# Reshaping an Antibody Interface on a Phage Tail Assembly Protein

The starting design is an antibody Fv that sits against a helical face of a phage tail assembly protein. Each chain is numbered sequentially from its first residue.

Target: MKKNITLTINGDDIRFEVDNDDYNKFVNEMQPTSKVAPAQNFLMRTVVADDKDALKKLLELPGAGIDIVGNLVQEYTPALSITVGKSSVPPSE

Starting design: VH: QVQLVESGGGVVQPGRSLRLSCAASGFNFSTKNLHWVRQAPGKGLEWVAVIRFIKGTESYIESVKGRFTISRDNSKNTLYLQMNSLRVEDTAVYYCALDLNFLTYYLDNWGQGTLVTVSS VL: DVVMTQSPLSLAVTLGQPASISCRSTQSLEHEDGYDPLNWFQQRPGQSPRRLIYKLSMLLSGVPDRFSGSESGTDFTLKISRVEAEDVGLYYCMQSLDDTATFGQGTKVEIK

In silico complex, binder last:
């Protein structure tokens, strides 16, 4: 379902609710030469309503959208250990 | 602290194969773009290949297509370059590099390099 | 294929004086706001290259403010306002607008 992620950006806590549909839409919208608009759309779709104005202010900074999405996706993506074999138990690390 | 350490370089004859490794630590390996860049002795930098986080695609410079394969093993935090049918002009120091933000191709961090010498 | 051409290929500068390195692409490097399709790298003698970060972002720390970059069409410039001894080395521009990257030939900066 949705994953709740809080990022601390310039001392402000900005909260996001991210699910697989949000993530997959972002991935599908990206093109080699079009990253900023999909990134900003992803952030505006996933930010919690109370934090939306704070996020908009941060996005006035050049490059902030790309930087924020880069961190948000890193927190969203699961840390999976996947092996090819007969067992579904994750490998020990 | 981001660390990238290349290994597997050496002296090989033309037509032979070699596999380079880049051991990574200090960051989430599976969510980064990873690159190989080479530098022939006394020459400039030449980008060789990338393996991307998003869509899992690879790209290569034309001169190595069909001979070199970039790959990674996320369970070992290791990037590889399999180099087949090596030529004298492949002689270079090979660096691995990463994009800290998967949305960029900025080559933010570099390893120390490993020397590949192709000579008869 | 995009070709990046640097000039000069070698530059000798007196300490404390400015240096300017030019890079030209054979094609337009159209880019979105907030994405930098052209990057500059420094390689000090005996060291690996490092990216020069001369823009400030909310998540990044910068290179010394004596470095600056500019662009006009297909022409790109790296400036060092006051060259210091630690600035000796090779400098490369790189384009990465699409799914490949291309370096210029490099510029050697020396202290005279």
């Amino acid at each position: 379902m949705k994953k709740n992620i809080t990022l601390t950006i310039n001392g402000d806590d900005i909260r996001f609710e991210v699910d697989n549909d949000d993530y997959n839409k972002f991935v599908n919208e990206m093109q080699p030469t079009s990253k900023v608009a999909p990134a900003q759309n992803f952030l505006m779709r996933t930010v919690v309503a109370d934090d939306k104005d704070a996020l908009k202010k941060l996005l006035e900074l050049p490059g902030a959208g790309i930087d924020i999405v880069g961190n948000l996706v890193q927190e969203y993506t699961p840390a999976l250990s996947i092996t090819v074999g007969k067992s579904s138990v994750p490998p020990s690390e | 602290q981001v660390q990238l350490v290349e290994s597997g370089g050496g002296v090989v004859q033309p037509g032979r194969s070699l596999r380079l490794s880049c051991a990574a630590s200090g960051f989430n390996f599976s969510t980064k773009n990873l690159h190989w860049v080479r530098q022939a002795p006394g020459k400039g930098l030449e980008w060789v290949a990338v393996i991307r986080f998003i869509k899992g695609t690879e790209s290569y410079i034309e001169s190595v297509k069909g001979r070199f394969t970039i790959s990674r093993d996320n369970s070992k935090n290791t990037l590889y370059l399999q180099m087949n049918s090596l030529r004298v002009e492949d002689t270079a120091v090979y660096y691995c590099a990463l994009d800290l933000n998967f949305l960029t191709y900025y080559l933010d961090n570099w390893g120390q390099g490993t020397l590949v010498t192709v000579s008869s | 294929d995009v070709v990046m051409t640097q000039s000069p290929l070698s530059l000798a500068v007196t300490l404390g004086q400015p240096a300017s390195i030019s890079c030209r692409s054979t094609q337009s490097l159209e880019h979105e706001d907030g994405y930098d399709p052209l990057n500059w790298f420094q390689q000090r003698p005996g060291q690996s290259p490092r990216r020069l970060i001369y823009k400030l972002s909310m998540l990044l720390s910068g290179v010394p403010d004596r470095f600056s970059g500019s662009e006009s069409g297909t022409d790109f410039t790296l400036k060092i306002s006051r060259v210091e001894a630690e600035d000796v080395g090779l400098y490369y521009c790189m384009q990465s607008l699409d799914d490949t990257a291309t370096f210029g030939q490099g510029t050697k900066v020396e202290i005279k």

Heavy-chain Phe102 and Leu103 cover a hydrophobic patch formed by target Phe26, Met30, Ile66, Val69, Gly70 and Val73. Heavy-chain Phe53 and Ile54 lie against target Val73, Val27 and Met30, while heavy-chain Lys32 hydrogen-bonds to target Gln74. Light-chain Tyr35 rests on target Ile66, and light-chain Glu32 hydrogen-bonds along the target backbone from Ser34 to Val36.

The structures and binding effects described here, however plausible, are computed rather than measured. Each mutant is compared with the template, the best design up to that point.

## Mutant 1

Grafting light-chain Tyr35Asp and Ser57Asn onto the template loosens its predicted grip. Tyr35 lays an aromatic ring on target Ile66, whereas Ser57 has no steady contact. The mutant yields no reliable pose, but a short, charged aspartate is probably a poor substitute for a ring against a hydrocarbon side chain. The template stands.

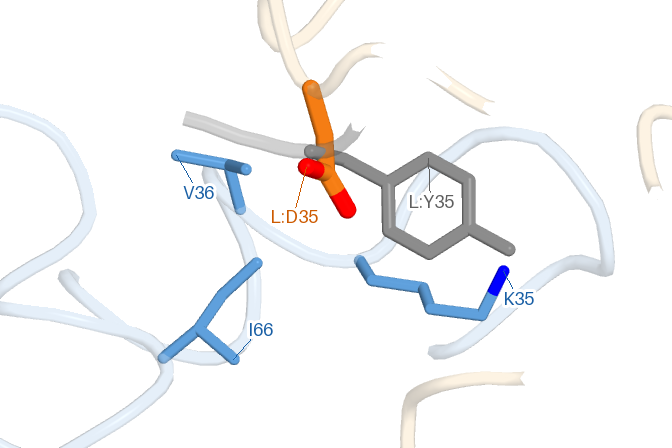
Light-chain Tyr35Asp is overlaid on the template pose near target Lys35, Val36 and Ile66, with the old side chain gray, the new one orange and target residues blue. Each close-up shows one of several predicted models, with close polar atoms joined by dashes; only those that persist from model to model count as bonds in the text.

## Mutant 2

The heavy-chain Leu103Lys and Thr104Met mutant is expected to bind far less tightly than the template. Leu103 nestles among target Phe26, Met30, Ile66 and Val69, while Thr104 only grazes Ile66. No dependable pose emerges. Losing leucine's fit in this oily patch is the likelier cause, and lysine adds a charge that is costly to bury. Both swaps are dropped.

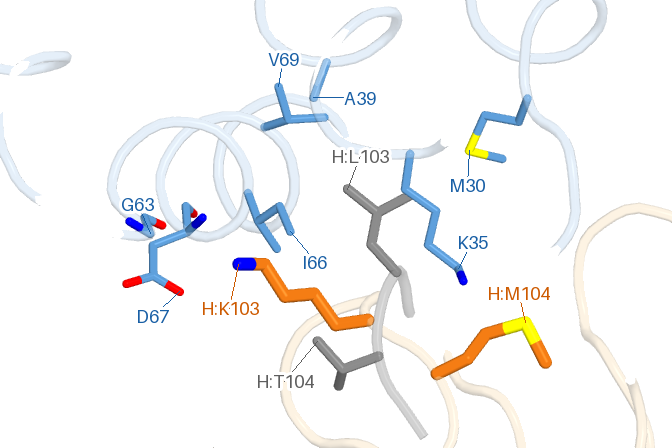
Heavy-chain Leu103Lys and Thr104Met are overlaid on the template pose near target Met30, Ile66 and Val69.

## Mutant 3

Should the binder carry heavy-chain Leu100Lys and light-chain Asp36Thr, its predicted affinity rises. Neither position holds a steady target contact before or after. Elsewhere, light-chain His31 settles on target Thr33 and light-chain Asp33 on target Val36, while light-chain Glu32 gives up its backbone bonds to target Lys35 and Val36. The benefit may be indirect, through loop shape, and cannot be assigned to either swap. This mutant becomes the template.

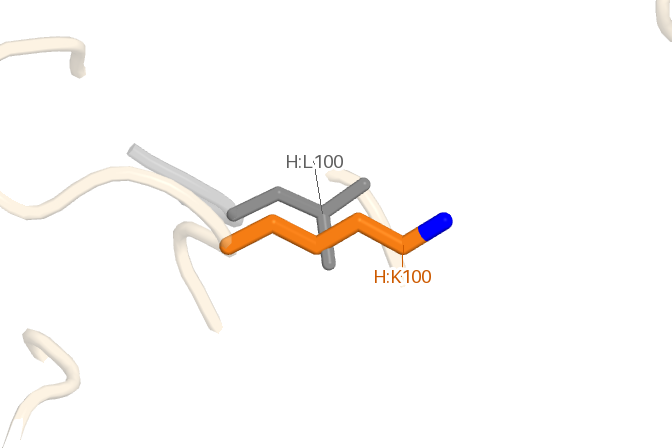
Heavy-chain Leu100Lys is shown with no target residue close enough to draw.

## Mutant 4

With heavy-chain Asn28Thr and light-chain His31Phe, modelled binding suffers. Heavy-chain position 28 loses its faint touch on target Gln74, Thr77 and Ala79, and the ring at light-chain 31 moves from target Thr33 to Val36. The pose shifts: heavy-chain Tyr106 gains a hydrogen bond to target Asp67, but light-chain Asp99 loses the packing on target Pro32 and the salt bridge to target Lys35 that it has in the template. That exchange seems unfavorable, and the template stays.

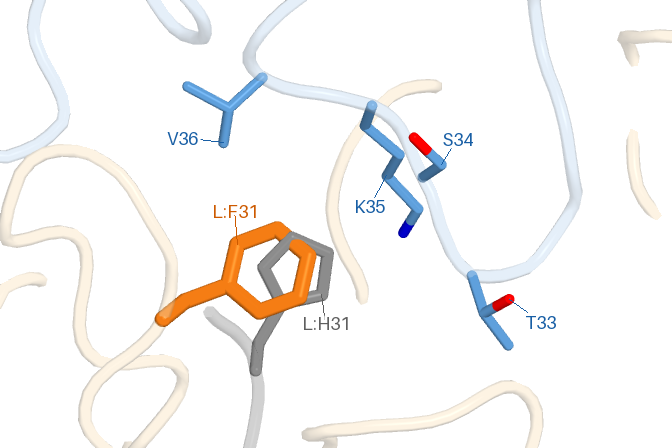
Light-chain His31Phe is shown beside target Thr33, Ser34, Lys35 and Val36.

## Mutant 5

Grafting on heavy-chain Asn101His and light-chain Asp99Ser greatly weakens the predicted grip. In the template, Asn101 hydrogen-bonds to the backbone of target Ile66, and Asp99 pairs with target Lys35. A bulkier histidine may not reproduce the amide's geometry, and neutral serine cannot form a salt bridge. With no trustworthy pose, either could be responsible. Neither is kept.

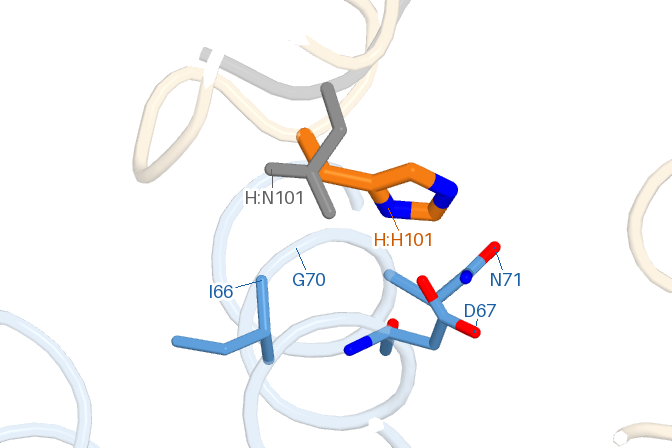
Heavy-chain Asn101His is shown near target Ile66, Asp67, Gly70 and Asn71.

## Mutant 6

The heavy-chain Phe102Pro and light-chain Glu32Ser mutant is predicted to bind more tightly than the template. Phe102 covers target Phe26, Met30 and Val73; the smaller proline lies against target Gln74 instead. Glu32 by now has no steady contact, and its replacement just brushes target Thr33.

The binder reseats, so that heavy-chain Thr31 hydrogen-bonds to target Gln74, and heavy-chain Lys55 reaches target Val27 and the Met30 backbone. A compact, rigid proline may allow this new seating, although its effect is not isolated. Both swaps enter the template.

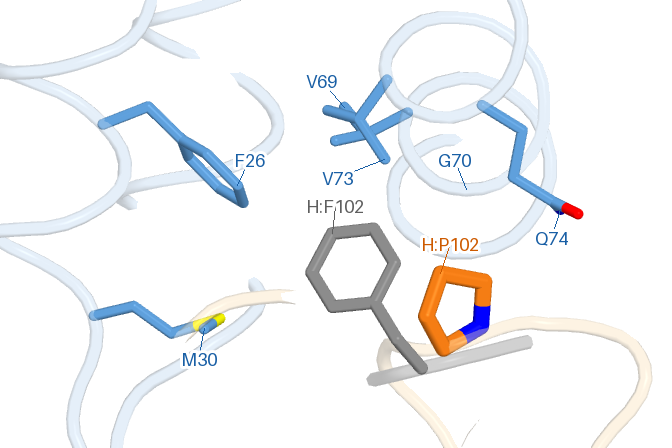
Heavy-chain Phe102Pro is shown with target Phe26, Met30, Val73 and Gln74.

## Mutant 7

Should the binder also carry light-chain Leu97Tyr and Ala101Pro, its computed affinity rises. Tyrosine keeps leucine's contact with target Thr33, offering a broader surface, while proline, like alanine, has no steady contact and may stiffen the loop.

The pose adjusts. Heavy-chain Phe53 gains packing on target Val73, and heavy-chain Asn101 moves its backbone bond from target Ile66 to Asp67 while settling on Gly70. Heavy-chain Lys55 and light-chain His31 lose their bonds to the backbones of target Met30 and Pro32, respectively. The pair is carried forward.

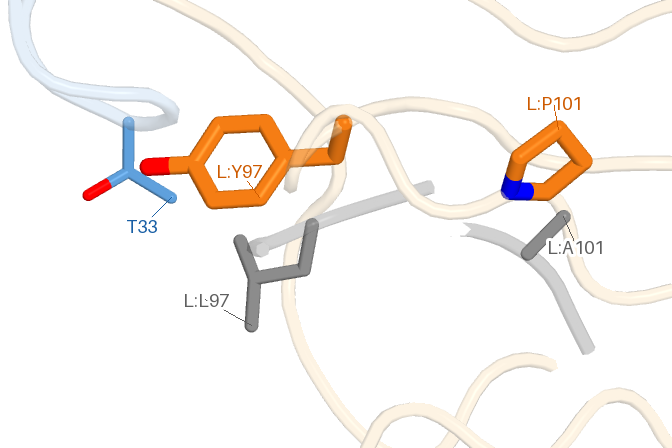
Light-chain Leu97Tyr and Ala101Pro are shown with target Thr33.

## Mutant 8

With light-chain His31Arg and Tyr35Arg, predicted binding suffers badly. His31 rests on target Thr33 and Val36, and Tyr35 on target Gly63 and Ile66. The mutant has no convincing pose. Flexible, positive side chains probably replace these flat rings poorly, particularly near target Lys35. The template is retained.

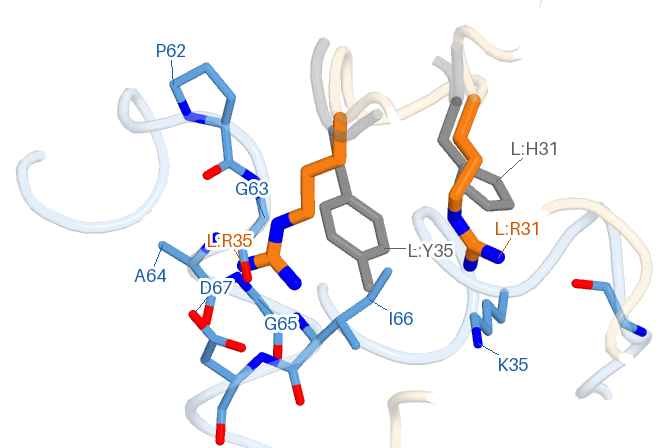
Light-chain His31Arg and Tyr35Arg are overlaid on the template pose near target Pro32, Lys35, Gly63 and Ile66.

## Mutant 9

Grafting light-chain Tyr35Arg and Leu59Arg onto the template sharply loosens its modelled grip. Position 59 has no steady contact in either form. Arg35 gives up tyrosine's packing on target Gly63 and Ile66 and sits near target Lys35, a like charge.

As the pose shifts, heavy-chain Thr31 and Lys55 lose their hold on target Gln74 and Val27. Heavy-chain Asn101 returns to the target Ile66 backbone, and heavy-chain Phe53 picks up target Met30. Lost ring packing, compounded by repulsion, is a plausible cause. The template stands.

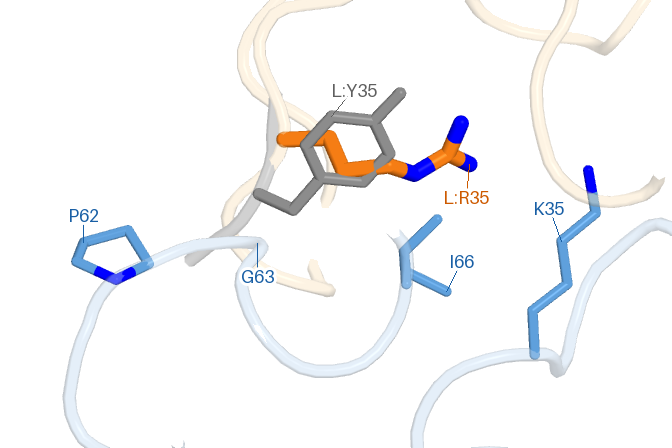
Light-chain Tyr35Arg is shown among target Lys35, Pro62, Gly63 and Ile66.

## Mutant 10

The heavy-chain Lys32Arg and Leu103Gly mutant is expected to bind much more weakly, and no reliable pose is found. Arginine could in principle preserve Lys32's hydrogen bond to target Gln74. Glycine, however, has no side chain to fill the space among target Phe26, Met30, Ile66, Val69 and Gly70. Read alongside Mutant 2, this suggests that position 103 needs hydrophobic bulk. Both swaps are discarded.

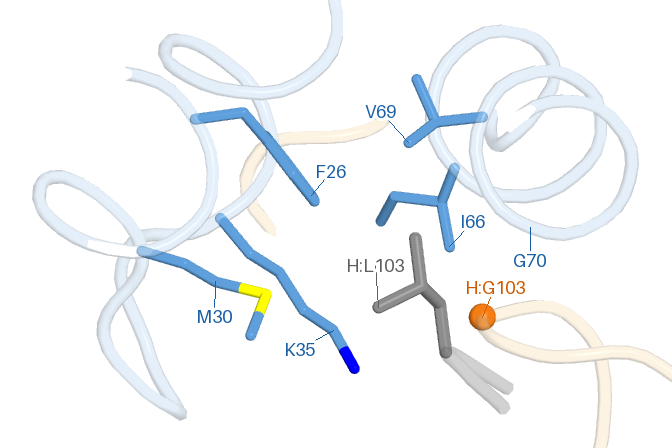
Heavy-chain Leu103Gly is overlaid on the template pose among target Phe26, Met30, Ile66 and Val69.

## Mutant 11

Should the binder carry heavy-chain Asn28Thr and light-chain Tyr35Arg, its predicted affinity falls steeply. No pose can be trusted. Asn28 has no steady contact in this template, so suspicion falls mainly on removing the tyrosine from target Gly63 and Ile66. The template is unchanged.

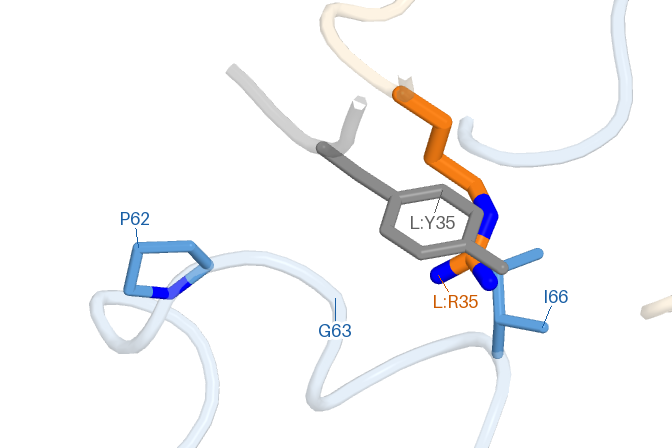
Light-chain Tyr35Arg is shown near target Pro62, Gly63 and Ile66.

## Mutant 12

With heavy-chain Tyr105Gly and light-chain Asp98Glu, computed binding suffers greatly. Tyr105 only skims target Lys35, and glycine loses that touch. Asp98 grazes target Pro32 and Thr33, and glutamate only Thr33. These small changes do not explain so large a decline, though glycine might make the loop bearing heavy-chain Leu103 too flexible. Neither swap is adopted.

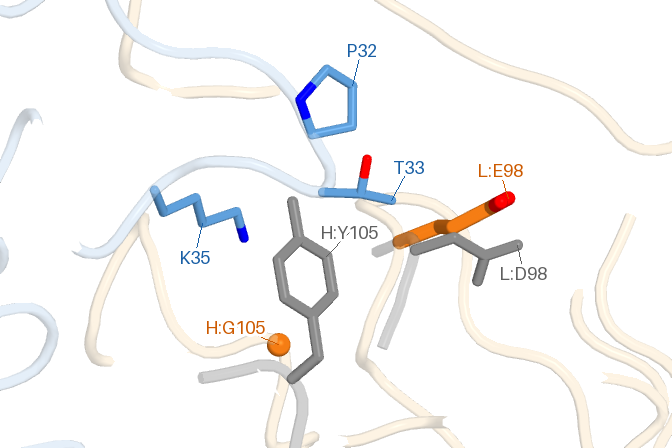
Light-chain Asp98Glu and heavy-chain Tyr105Gly are shown with target Pro32, Thr33 and Lys35.

## Mutant 13

Grafting on heavy-chain Lys55Ala and light-chain Asp33Tyr greatly loosens the predicted grip. Alanine is too short to keep lysine's packing and backbone bond at target Val27. Tyrosine retains aspartate's contact with target Val36, but loses Pro62 and the bond to the Gly63 backbone. Heavy-chain Thr31 and Asn101 also lose their hydrogen bonds to the target, suggesting that the disturbance spreads. The template stays.

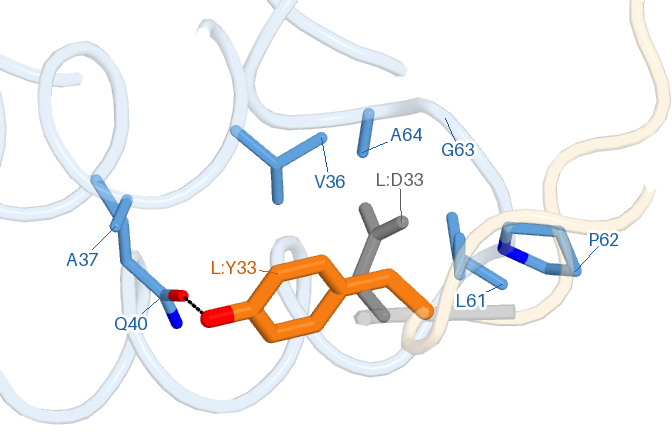
Light-chain Asp33Tyr is shown near target Val36, Pro62 and Gly63.

## Mutant 14

The heavy-chain Phe53Leu and light-chain Tyr35Arg mutant is predicted to bind far less tightly, with no dependable pose. Leucine may cover target Val73 less fully than phenylalanine does. Yet Tyr35Arg has accompanied a large decline with every partner swap, so little can be concluded about position 53. The template is kept.

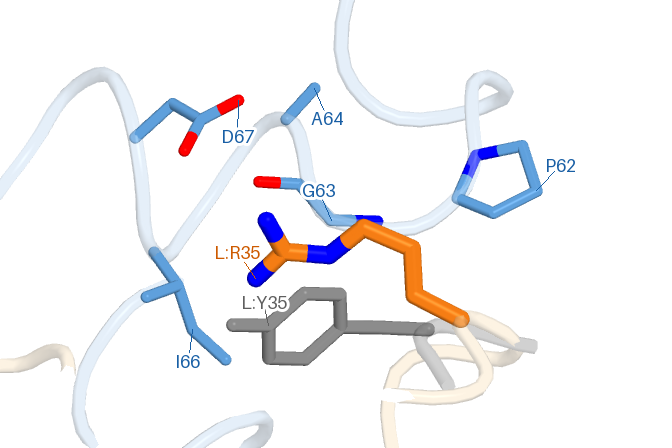
Light-chain Tyr35Arg is overlaid on the template pose near target Gly63, Ile66 and Asp67.

## Mutant 15

Should the binder carry heavy-chain Ile54His and light-chain Gly34Ala, its modelled affinity drops sharply. Ile54 spans target Val27 and Met30, whereas the more polar histidine holds only Val27. Light-chain position 34 loses a faint touch on target Pro62. In the shifted pose, heavy-chain Phe53 leaves target Val73 for Val27 and Met30, and heavy-chain Thr31 releases target Gln74. Poorer hydrophobic fit or an added methyl straining the light-chain loop could each contribute. The template stands.

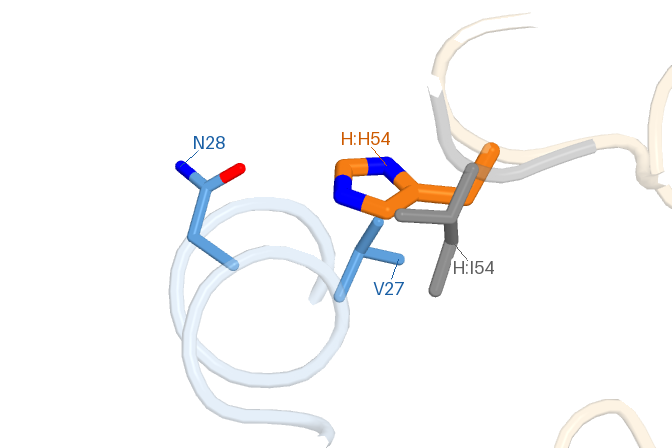
Heavy-chain Ile54His is shown near target Val27 and Asn28, with the old binder overlaid on the new pose.

## Mutant 16

With heavy-chain Pro102Ser and light-chain Asp99Ser, predicted binding suffers severely, and no credible pose emerges. The first swap removes a rigid ring from target Gly70 and Gln74. The second, as in Mutant 5, removes the charge that pairs with target Lys35. Both are plausible causes, and neither swap is kept.

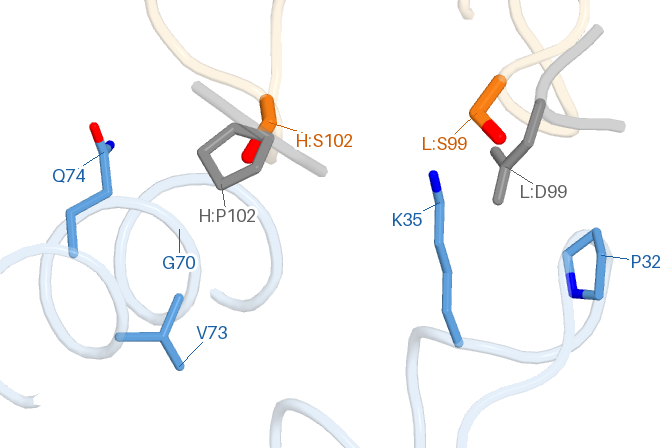
Heavy-chain Pro102Ser and light-chain Asp99Ser are overlaid on the template pose near target Pro32, Lys35, Gly70 and Gln74.

## What the target asks of a binder

Mutant 7 is the best design overall, with a confidently modelled interface and far better predicted binding than the start. It carries heavy-chain Leu100Lys and Phe102Pro, and light-chain Glu32Ser, Asp36Thr, Leu97Tyr and Ala101Pro.

Final design: VH: QVQLVESGGGVVQPGRSLRLSCAASGFNFSTKNLHWVRQAPGKGLEWVAVIRFIKGTESYIESVKGRFTISRDNSKNTLYLQMNSLRVEDTAVYYCALDKNPLTYYLDNWGQGTLVTVSS VL: DVVMTQSPLSLAVTLGQPASISCRSTQSLEHSDGYTPLNWFQQRPGQSPRRLIYKLSMLLSGVPDRFSGSESGTDFTLKISRVEAEDVGLYYCMQSYDDTPTFGQGTKVEIK

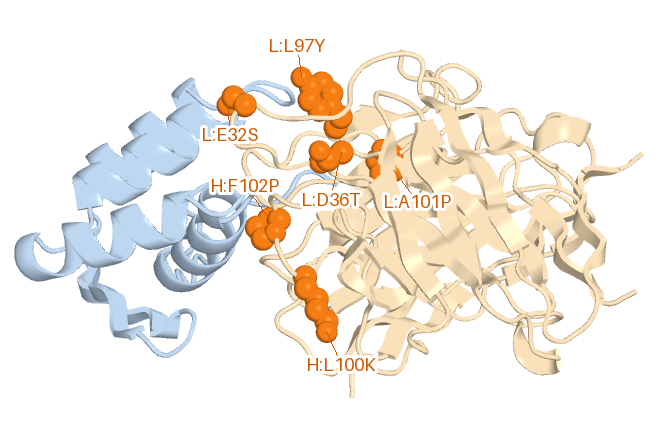
The final complex shows the target in pale blue, the binder in pale orange and the side chains that differ from the start as orange spheres.

Because every swap comes paired with another, preferences at single positions remain inferences. The predictions favor a hydrophobic center: heavy-chain Leu103 among target Phe26, Met30, Ile66 and Val69, flanked by heavy-chain Phe53 on Val73 and Ile54 on Val27 and Met30. They also favor compact heavy-chain Pro102 against target Gly70 and Gln74, and flat light-chain rings, with Tyr35 on target Gly63 and Ile66, and His31 and Tyr97 on target Thr33.

Around this center, the models favor well-matched polar partners. Heavy-chain Thr31 and Lys32 bond to target Gln74, while heavy-chain Asn101, heavy-chain Lys55 and light-chain Asp33 bond to the target backbone. Light-chain Asp99 forms a salt bridge with target Lys35, as light-chain Lys55 does with target Asp67.

The predictions disfavor charge in place of heavy-chain Leu103 or light-chain Tyr35, glycine at heavy-chain 103 or 105, and added positive charge near target Lys35 or loss of its acidic partner.